# Refining a nanobody against a PRC-barrel domain-containing protein

The starting design is a nanobody (VHH) that sits across loops, strands and a short helical stretch of a PRC-barrel domain-containing protein from Hyphomicrobiales.

Target sequence: MTAFTTKTFHVALLSAGLFAGTAFAQTAGLVDVDDSVMVPPFNVTVDDLDDMDVYDAAGTEIGEIEEVVGTDANTPTAFVVDFDGEGYGDEERVIGLENFAMDGARMTLSLDAAGVATMPMDD

Starting nanobody: QLQLVESGGGLVQAGGSLRLSCTASGSATAWGWFRQGPGKEREFVAVIFIRTGSTYYVDSVKGRFTISRDNAKNTLYLQMNSLKSEDTAVYYCAAWRGEGGVVSDYWGKGTRVTVSS

A model of the two together, with the target as the first chain:
């Protein structure tokens, strides 16, 4: 794992949820999930997932899980992924759990770089 | 260097059971099994995280395979029940160990499982 400086765009986070007439999921209000909580569909704990390396579909390491976040301390919904800058940027992004599959003690992300660029940044 | 040695492979009839073992020369944070069938890419089978005891399985083996570890013997197991011809593969023991802020993966040389119909 290469160490990269994470950048956060506070302005982008604040503007994400302002579309009238549709319930709009926002990253504002997401909190860290407790380390002992089991995370479906993987059914391992937050503690097992923290710092786990993330790979793309081609098998290239692209970052790591920095945090497991959710709607409260017991309800995981997403990973905060710290990307290492190899075409995926060097930002932290909030990406829903449905975009990941566990491969041993490593995660595979199903989104490509364009998909990642659409995900909310974490501050 | 972490050394991993698998054993317990063999020929078994469909519907049967087999237990694979993997002995290790040291510690790791997680242990797992992968397999490679004839003409196929290696695929993940199961993982166990040592500190928590959490386990995770690929969908095709859920309910049939059980990963476990005997800490006293430093041995990883894969209990395989209700075997199918699709389970025919070379099975590899794997380990993930943190060394100076980097997680490295280690592999055994494999043990062959053949499921006959």
């Amino acid at each position: 794992m290469t160490a990269f400086t994470t950048k956060t765009f506070h302005v982008a986070l604040l503007s994400a949820g302002l579309f009238a007439g549709t319930a709009f999921a926002q990253t504002a209000g997401l909190v860290d999930v407790d380390d002992s909580v089991m995370v479906p569909p993987f059914n391992v704990t937050v503690d097992d997932l923290d710092d786990m390396d993330v790979y793309d579909a081609a098998g290239t390491e692209i970052g790591e899980i920095e945090e497991v976040v959710g709607t409260d301390a017991n309800t995981p919904t997403a990973f905060v992924v710290d990307f290492d800058g190899e075409g995926y940027g060097d930002e932290e992004r909030v990406i829903g759990l449905e975009n990941f599959a566990m491969d041993g003690a490593r995660m595979t992300l199903s989104l490509d770089a364009a998909g990642v660029a659409t995900m909310p940044m974490d501050d | 260097q972490l050394q991993l040695v698998e054993s317990g492979g063999g020929l078994v009839q469909a519907g049967g059971s087999l237990r694979l073992s993997c002995t290790a020369s040291g510690s790791a944070t997680a242990w797992g099994w992968f397999r490679q069938g004839p003409g196929k890419e290696r695929e993940f089978v199961a993982v166990i995280f040592i500190r928590t005891g959490s386990t995770y399985y690929v969908d095709s083996v859920k309910g049939r395979f059980t990963i476990s570890r005997d800490n006293a013997k430093n041995t990883l197991y894969l209990q395989m029940n209700s075997l199918k011809s699709e389970d025919t593969a070379v099975y590899y023991c794997a380990a993930w160990r943190g060394e100076g802020g980097v997680v490295s993966d280690y592999w055994g040389k494999g043990t062959r499982v053949t499921v006959s119909s």

Residues are numbered sequentially along each chain, without an antibody numbering scheme. The binder's Phe34, Phe44, Val47 and Trp96 gather around the target segment from Asp103 to Arg106, and its Val103 and Asp105 also reach that arginine. Binder Phe49 and Tyr56 cover a largely hydrophobic patch, while binder Arg51, Thr52 and Ser54 meet the target's acidic helix at Asp47 and Asp48.

Every structure and labelled outcome here reflects a computer model's view of the interface, not a laboratory measurement.

## Trial 1: D105E

What happens when binder Asp105 becomes the longer glutamate?

Prediction: D105E ranks higher than the starting design and becomes the current lead. Aspartate lies against target Arg106 and forms a salt bridge with it. Glutamate keeps only the bridge, and the backbone hydrogen bond from binder Val103 to Arg106 also disappears. The extra reach may give the charge pair a better geometry.

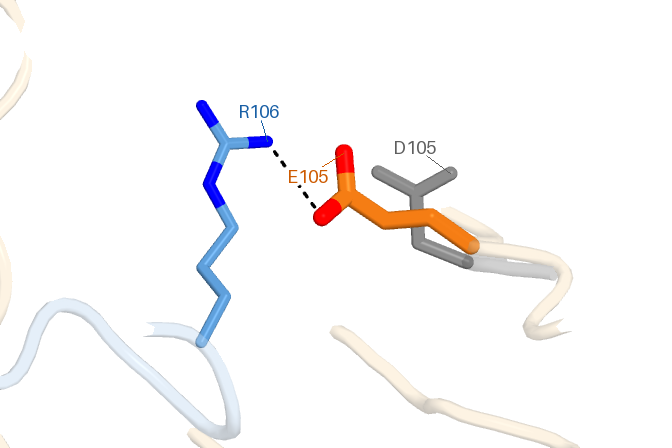
D105E beside target Arg106, with the old side chain in gray, the new one in orange and the target residue in blue. The close-ups each come from a single predicted structure, whose polar contacts are dashed; the text follows the consensus of the predictions, so the two can differ.

## Trial 2: V103T

How does threonine, similar in shape but more polar, fare in place of binder Val103?

Prediction: Predicted affinity rises with V103T, which joins D105E in the current lead. Both side chains only graze target Asp53. A hydroxyl may suit this polar edge better than a methyl group, but no new contact explains the gain.

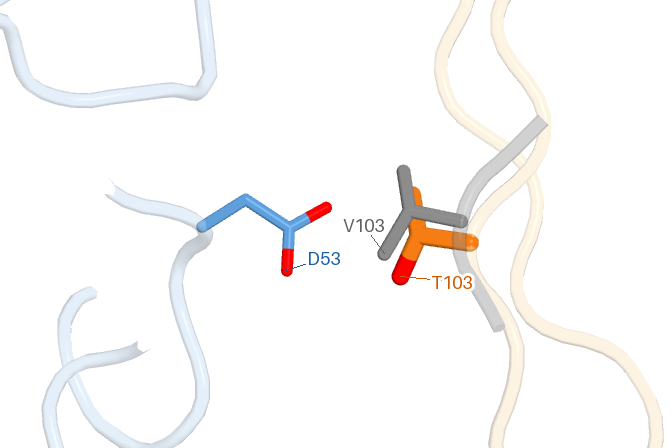
V103T with target Asp53.

## Trial 3: Y56L

Can leucine stand in for binder Tyr56?

Prediction: Y56L ranks far lower than the current lead, so tyrosine stays. Its ring rests against target Phe42 and Met102, whereas the leucine variant cannot be placed reliably on the target. A shorter, branched side chain probably cannot supply the flat surface these neighbours favor.

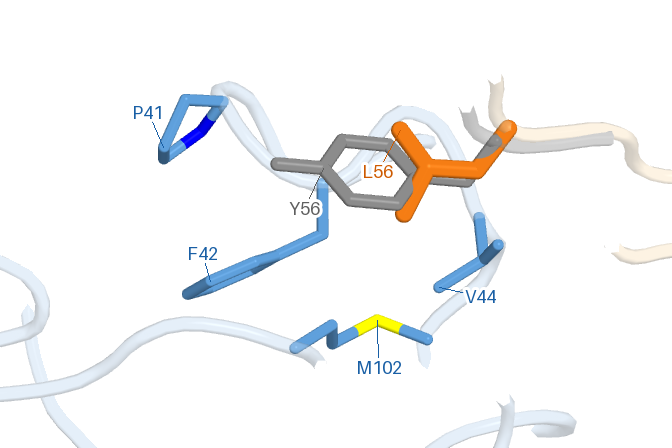
Y56L with target Pro41, Phe42, Val44 and Met102.

## Trial 4: T52L

What follows from replacing binder Thr52 with hydrophobic leucine?

Prediction: With T52L, predicted binding is greatly reduced, and the replacement is dropped. Threonine touches target Asp48 and hydrogen-bonds to it, while the variant has no dependable modelled arrangement. Leucine lacks the hydroxyl and may also crowd the acidic helix.

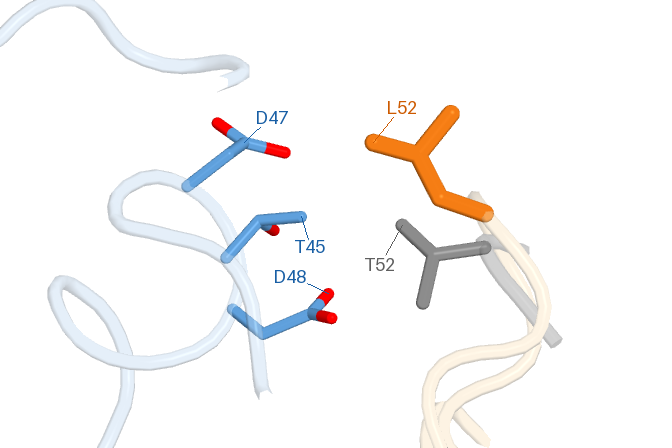
T52L with target Thr45, Asp47 and Asp48.

## Trial 5: W31M

Does it matter if binder Trp31 becomes the slimmer methionine?

Prediction: W31M improves predicted binding and is carried forward with D105E and V103T. Neither residue makes lasting contact with the target, so the contacts do not explain the result. An indirect effect on the binder's own loops is possible.

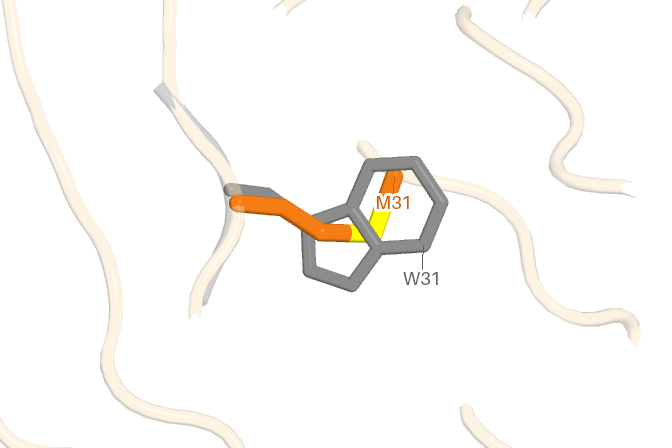
W31M, with no target residue close enough to be drawn.

## Trial 6: Y56W

How does a larger aromatic, tryptophan, compare with binder Tyr56?

Prediction: Predicted affinity falls sharply with Y56W, and the current lead stands. Tryptophan still meets target Phe42 and Met102, and binder Phe44 gains contact with that methionine. These contacts do not account for the drop, though the leucine and tryptophan results together suggest a need for tyrosine's particular shape or hydroxyl.

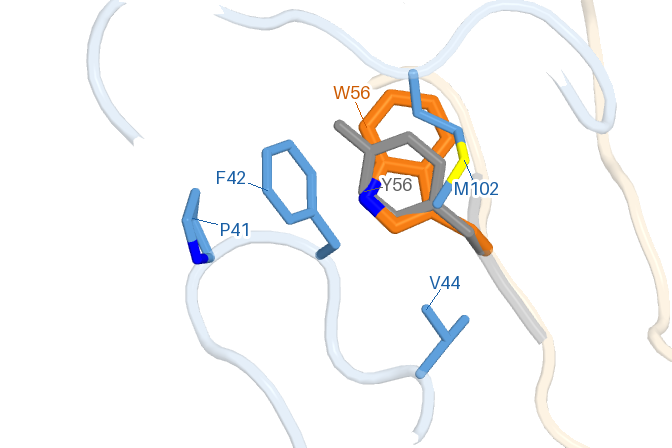
Y56W with target Pro41, Phe42, Val44 and Met102.

## Trial 7: V102R

What does a positively charged arginine do in place of binder Val102?

Prediction: V102R leaves predicted binding essentially unchanged and is not kept. Neither side chain engages the target consistently. Even against an acidic protein, an added positive charge probably needs a nearby partner to matter.

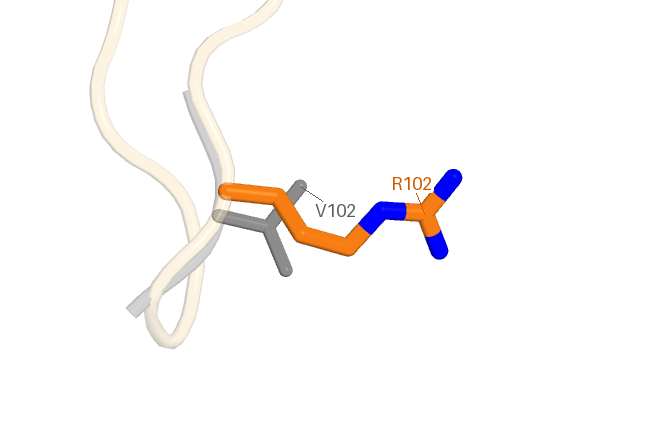
V102R, with no target residue near enough to be shown.

## Trial 8: T52S

What if binder Thr52 loses its methyl group and becomes serine?

Prediction: T52S ranks about level with the current lead, which retains threonine. Serine gives up the packing against target Asp48 but preserves the hydrogen bond. This suggests that the hydroxyl matters more than the methyl group.

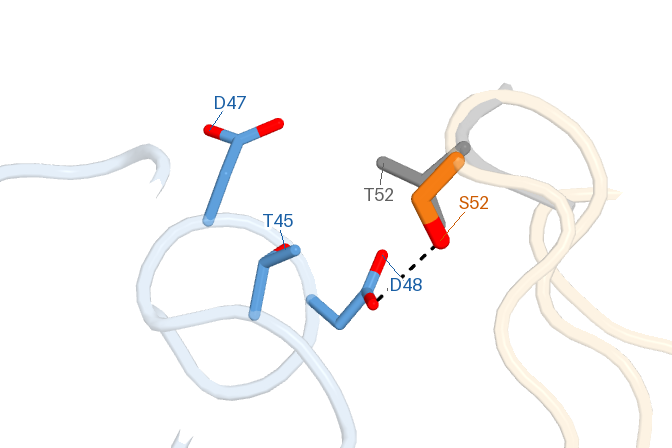
T52S with target Thr45, Asp47 and Asp48.

## Trial 9: T52R

Does arginine suit binder position 52, beside the acidic helix?

Prediction: T52R ranks lower and is set aside. Arginine exchanges threonine's hydrogen bond to target Asp48 for a salt bridge with Asp47, and lies along target Ser36, Thr45 and Asp47. The new charge pair apparently does not fully replace a small hydroxyl positioned at Asp48.

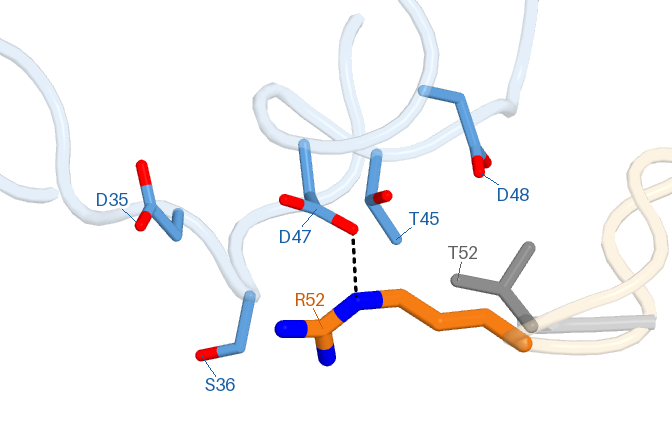
T52R with target Asp35, Ser36, Thr45, Asp47 and Asp48.

## Trial 10: W96F

What is the effect of a smaller ring, phenylalanine, in place of binder Trp96?

Prediction: W96F brings a large fall in predicted affinity, so tryptophan remains. In the current lead it covers target Gly104 and Ala105, but phenylalanine reaches only Ala105. Binder Phe34 also loses target Asp103, and binder Phe49 loses target Met102. Glycine leaves its backbone exposed, and the broad indole ring may seat the binder by lying against it.

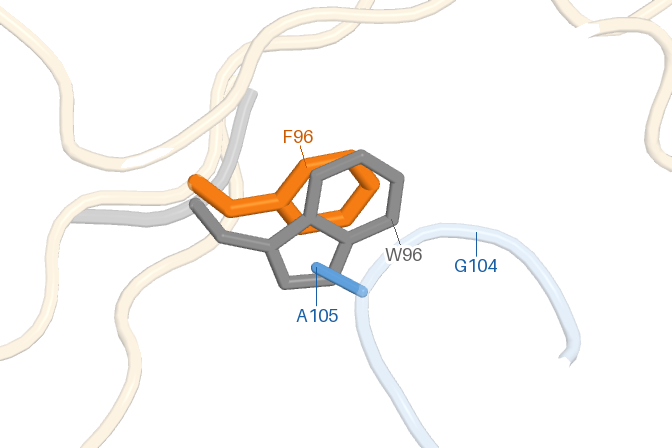
W96F with target Gly104 and Ala105.

## Trial 11: F49L

Is leucine interchangeable with binder Phe49?

Prediction: F49L ranks far below the current lead and is discarded. Phenylalanine spans target Val44, Asp48, Met52, Met102 and Ala105, linking both stretches of the site. With leucine, no trustworthy placement emerges, perhaps because it is too small to bridge them.

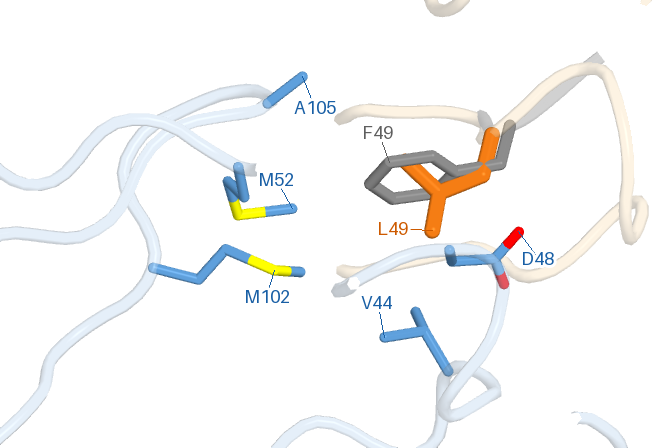
F49L, with the variant laid onto the earlier design's pose, beside target Val44, Asp48, Met52, Met102 and Ala105.

## Trial 12: T52A

How does the design respond when binder Thr52 is trimmed to alanine?

Prediction: Predicted binding is strongly reduced by T52A, and threonine is retained. Alanine only brushes target Thr45 and Asp48, and the hydrogen bond to Asp48 is gone. Since serine is tolerated and differs from alanine only by a hydroxyl, that bond is the likely key.

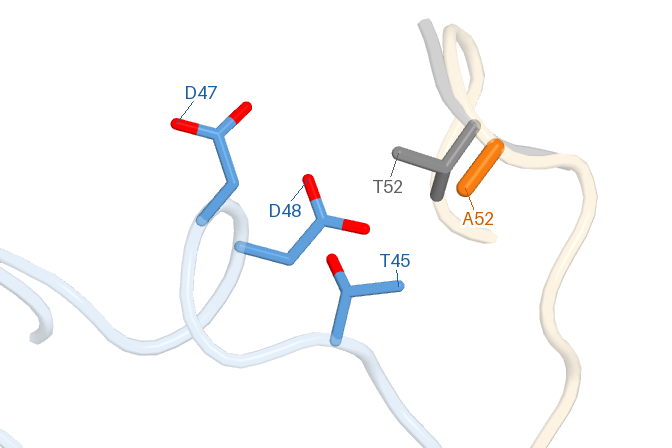
T52A with target Thr45, Asp47 and Asp48.

## Trial 13: W96M

Can flexible methionine take over from binder Trp96?

Prediction: W96M ranks much lower, leaving the current lead as it is. Methionine keeps contact with target Ala105 but not Gly104, and binder Phe34 parts from target Asp103 and Gly104. The resemblance to W96F supports the idea that tryptophan's breadth helps hold this loop against the binder.

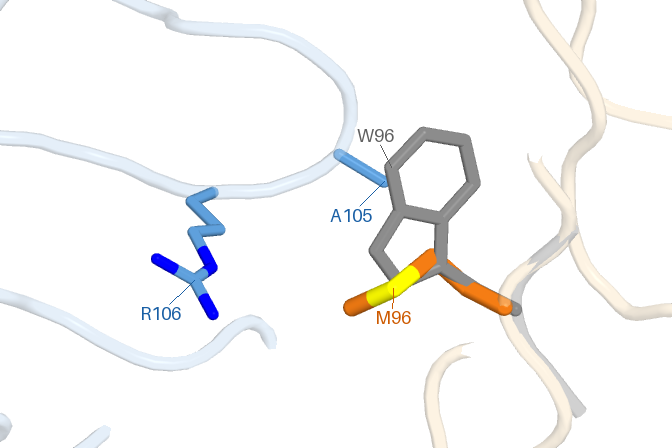
W96M, with the old binder laid onto the new pose, beside target Ala105 and Arg106.

## Trial 14: S54D

What changes when binder Ser54 becomes negatively charged aspartate?

Prediction: Predicted affinity falls steeply with S54D, which is not adopted. Serine touches target Val44 and hydrogen-bonds to Asp48. Aspartate instead presses its own negative charge against Asp48, and the binder shifts.

Binder Arg51 gains a hydrogen bond to the backbone of target Asp47, and binder Tyr56 moves from target Phe42 to Asn43 and Val44. Binder Phe44 and Phe49 lose target Asp103 and Val44, respectively. Charge repulsion plausibly drives this rearrangement.

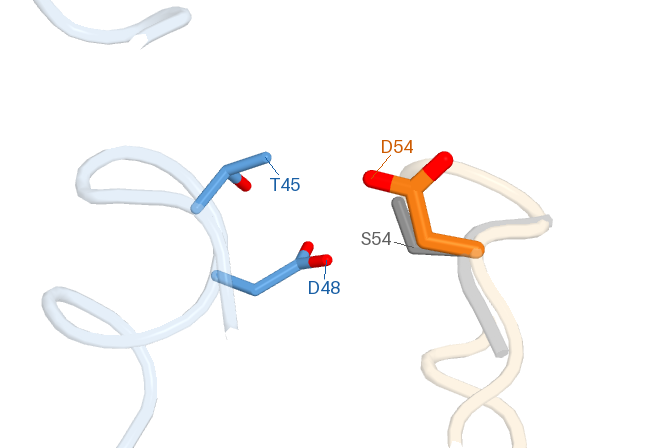
S54D, with the old binder laid onto the new pose, beside target Thr45 and Asp48.

## Trial 15: V47Y

How does tyrosine perform in place of binder Val47?

Prediction: V47Y ranks far lower, so valine stays. Valine sits against target Gly104, while the tyrosine variant finds no convincing position on the target. Binder Phe34, Phe44 and Trp96 already surround that glycine, probably leaving too little room for another ring.

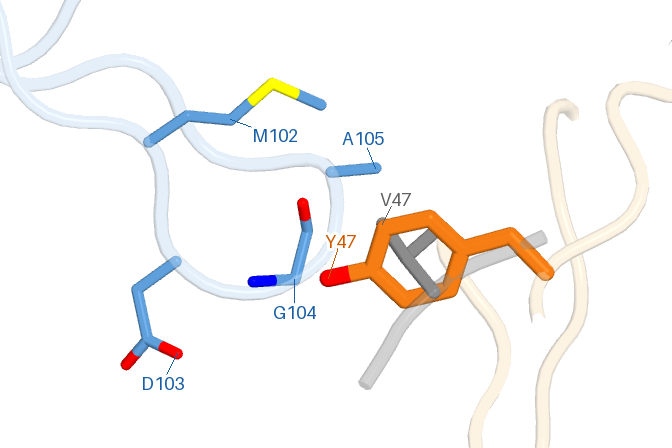
V47Y with target Met102, Asp103, Gly104 and Ala105.

## Trial 16: T52H

Can histidine, another hydrogen-bond donor, substitute for binder Thr52?

Prediction: T52H reduces predicted binding and is left out. The hydrogen bond moves from target Asp48 to Asp47. As with arginine, the penalty is milder than for alanine or leucine, suggesting that a polar link to Asp47 offers partial compensation.

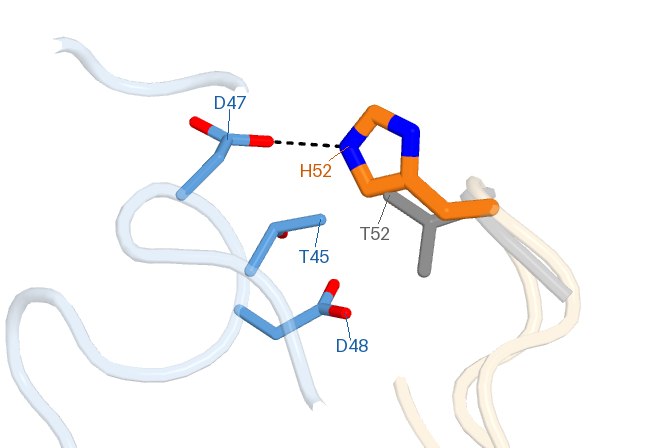
T52H with target Thr45, Asp47 and Asp48.

## Trial 17: Y56R

What results from exchanging binder Tyr56 for arginine?

Prediction: With Y56R, predicted affinity falls a long way, and the current lead holds. Arginine keeps tyrosine's contacts with target Phe42 and Met102 and adds hydrogen bonds to their backbones, while binder Phe44 loses target Asp103. Those bonds may not repay the cost of putting a flexible, charged group among hydrophobic side chains.

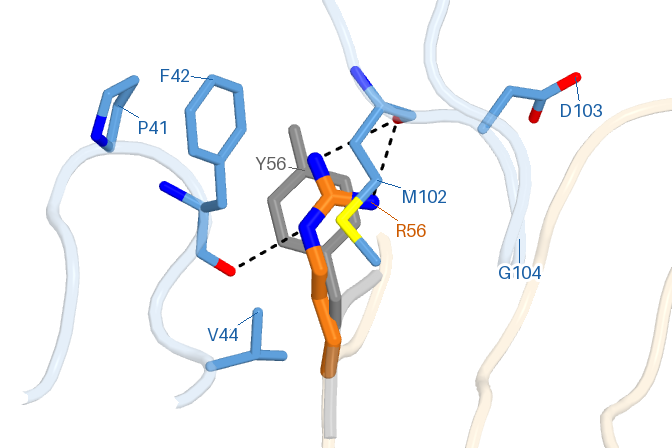
Y56R with target Pro41, Phe42, Val44, Met102, Asp103 and Gly104.

## Trial 18: F49M

How does methionine compare with the ring of binder Phe49?

Prediction: F49M greatly reduces predicted binding, so phenylalanine is kept. Methionine still touches target Val44, Asp48 and Ala105 but misses Met52 and Met102. Taken with F49L, this suggests that the position needs the ring's width as well as its hydrophobicity.

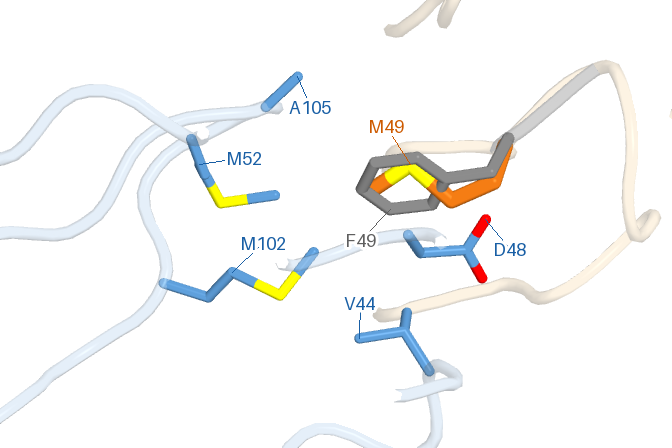
F49M with target Val44, Asp48, Met52, Met102 and Ala105.

## The final design

The best design overall combines W31M, V103T and D105E. It ranks far higher than the start, and its interface is predicted with confidence.

Final nanobody: QLQLVESGGGLVQAGGSLRLSCTASGSATAMGWFRQGPGKEREFVAVIFIRTGSTYYVDSVKGRFTISRDNAKNTLYLQMNSLKSEDTAVYYCAAWRGEGGVTSEYWGKGTRVTVSS

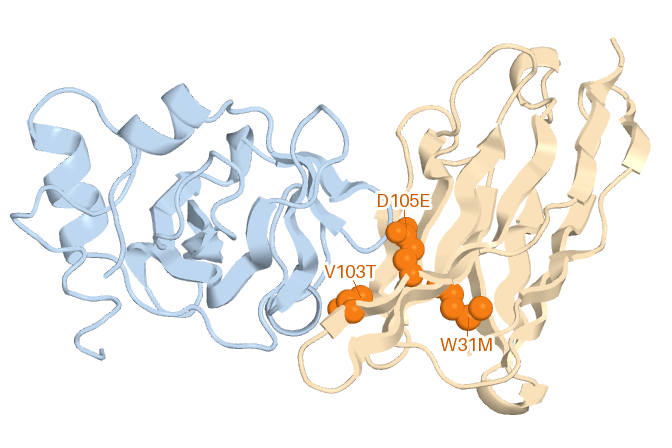
The whole final complex, with the target in pale blue, the binder in pale orange and the side chains changed by W31M, V103T and D105E as orange spheres.

## What this target wants from a binder

The predictions favor a closely fitted aromatic core. Binder Phe49 spans the patch around target Val44, Met52 and Met102, and binder Tyr56 covers target Phe42 and Met102. The binder's broad Trp96 and compact Val47 enclose target Gly104, alongside its untested Phe34 and Phe44.

At the acidic helix, the predictions favor small hydroxyl side chains that bond to target Asp48: threonine or serine at binder position 52, and serine at 54. Binder Arg51, also untested, pairs with target Asp47, and glutamate is preferred to aspartate at binder position 105, opposite target Arg106. Binder Met31 and Thr103 help for reasons the contacts leave open.

The modelled results argue against shrinking binder Phe49 or Trp96, replacing Tyr56, putting a bulky ring at 47, removing the hydroxyl at 52, or placing a negative charge beside target Asp48.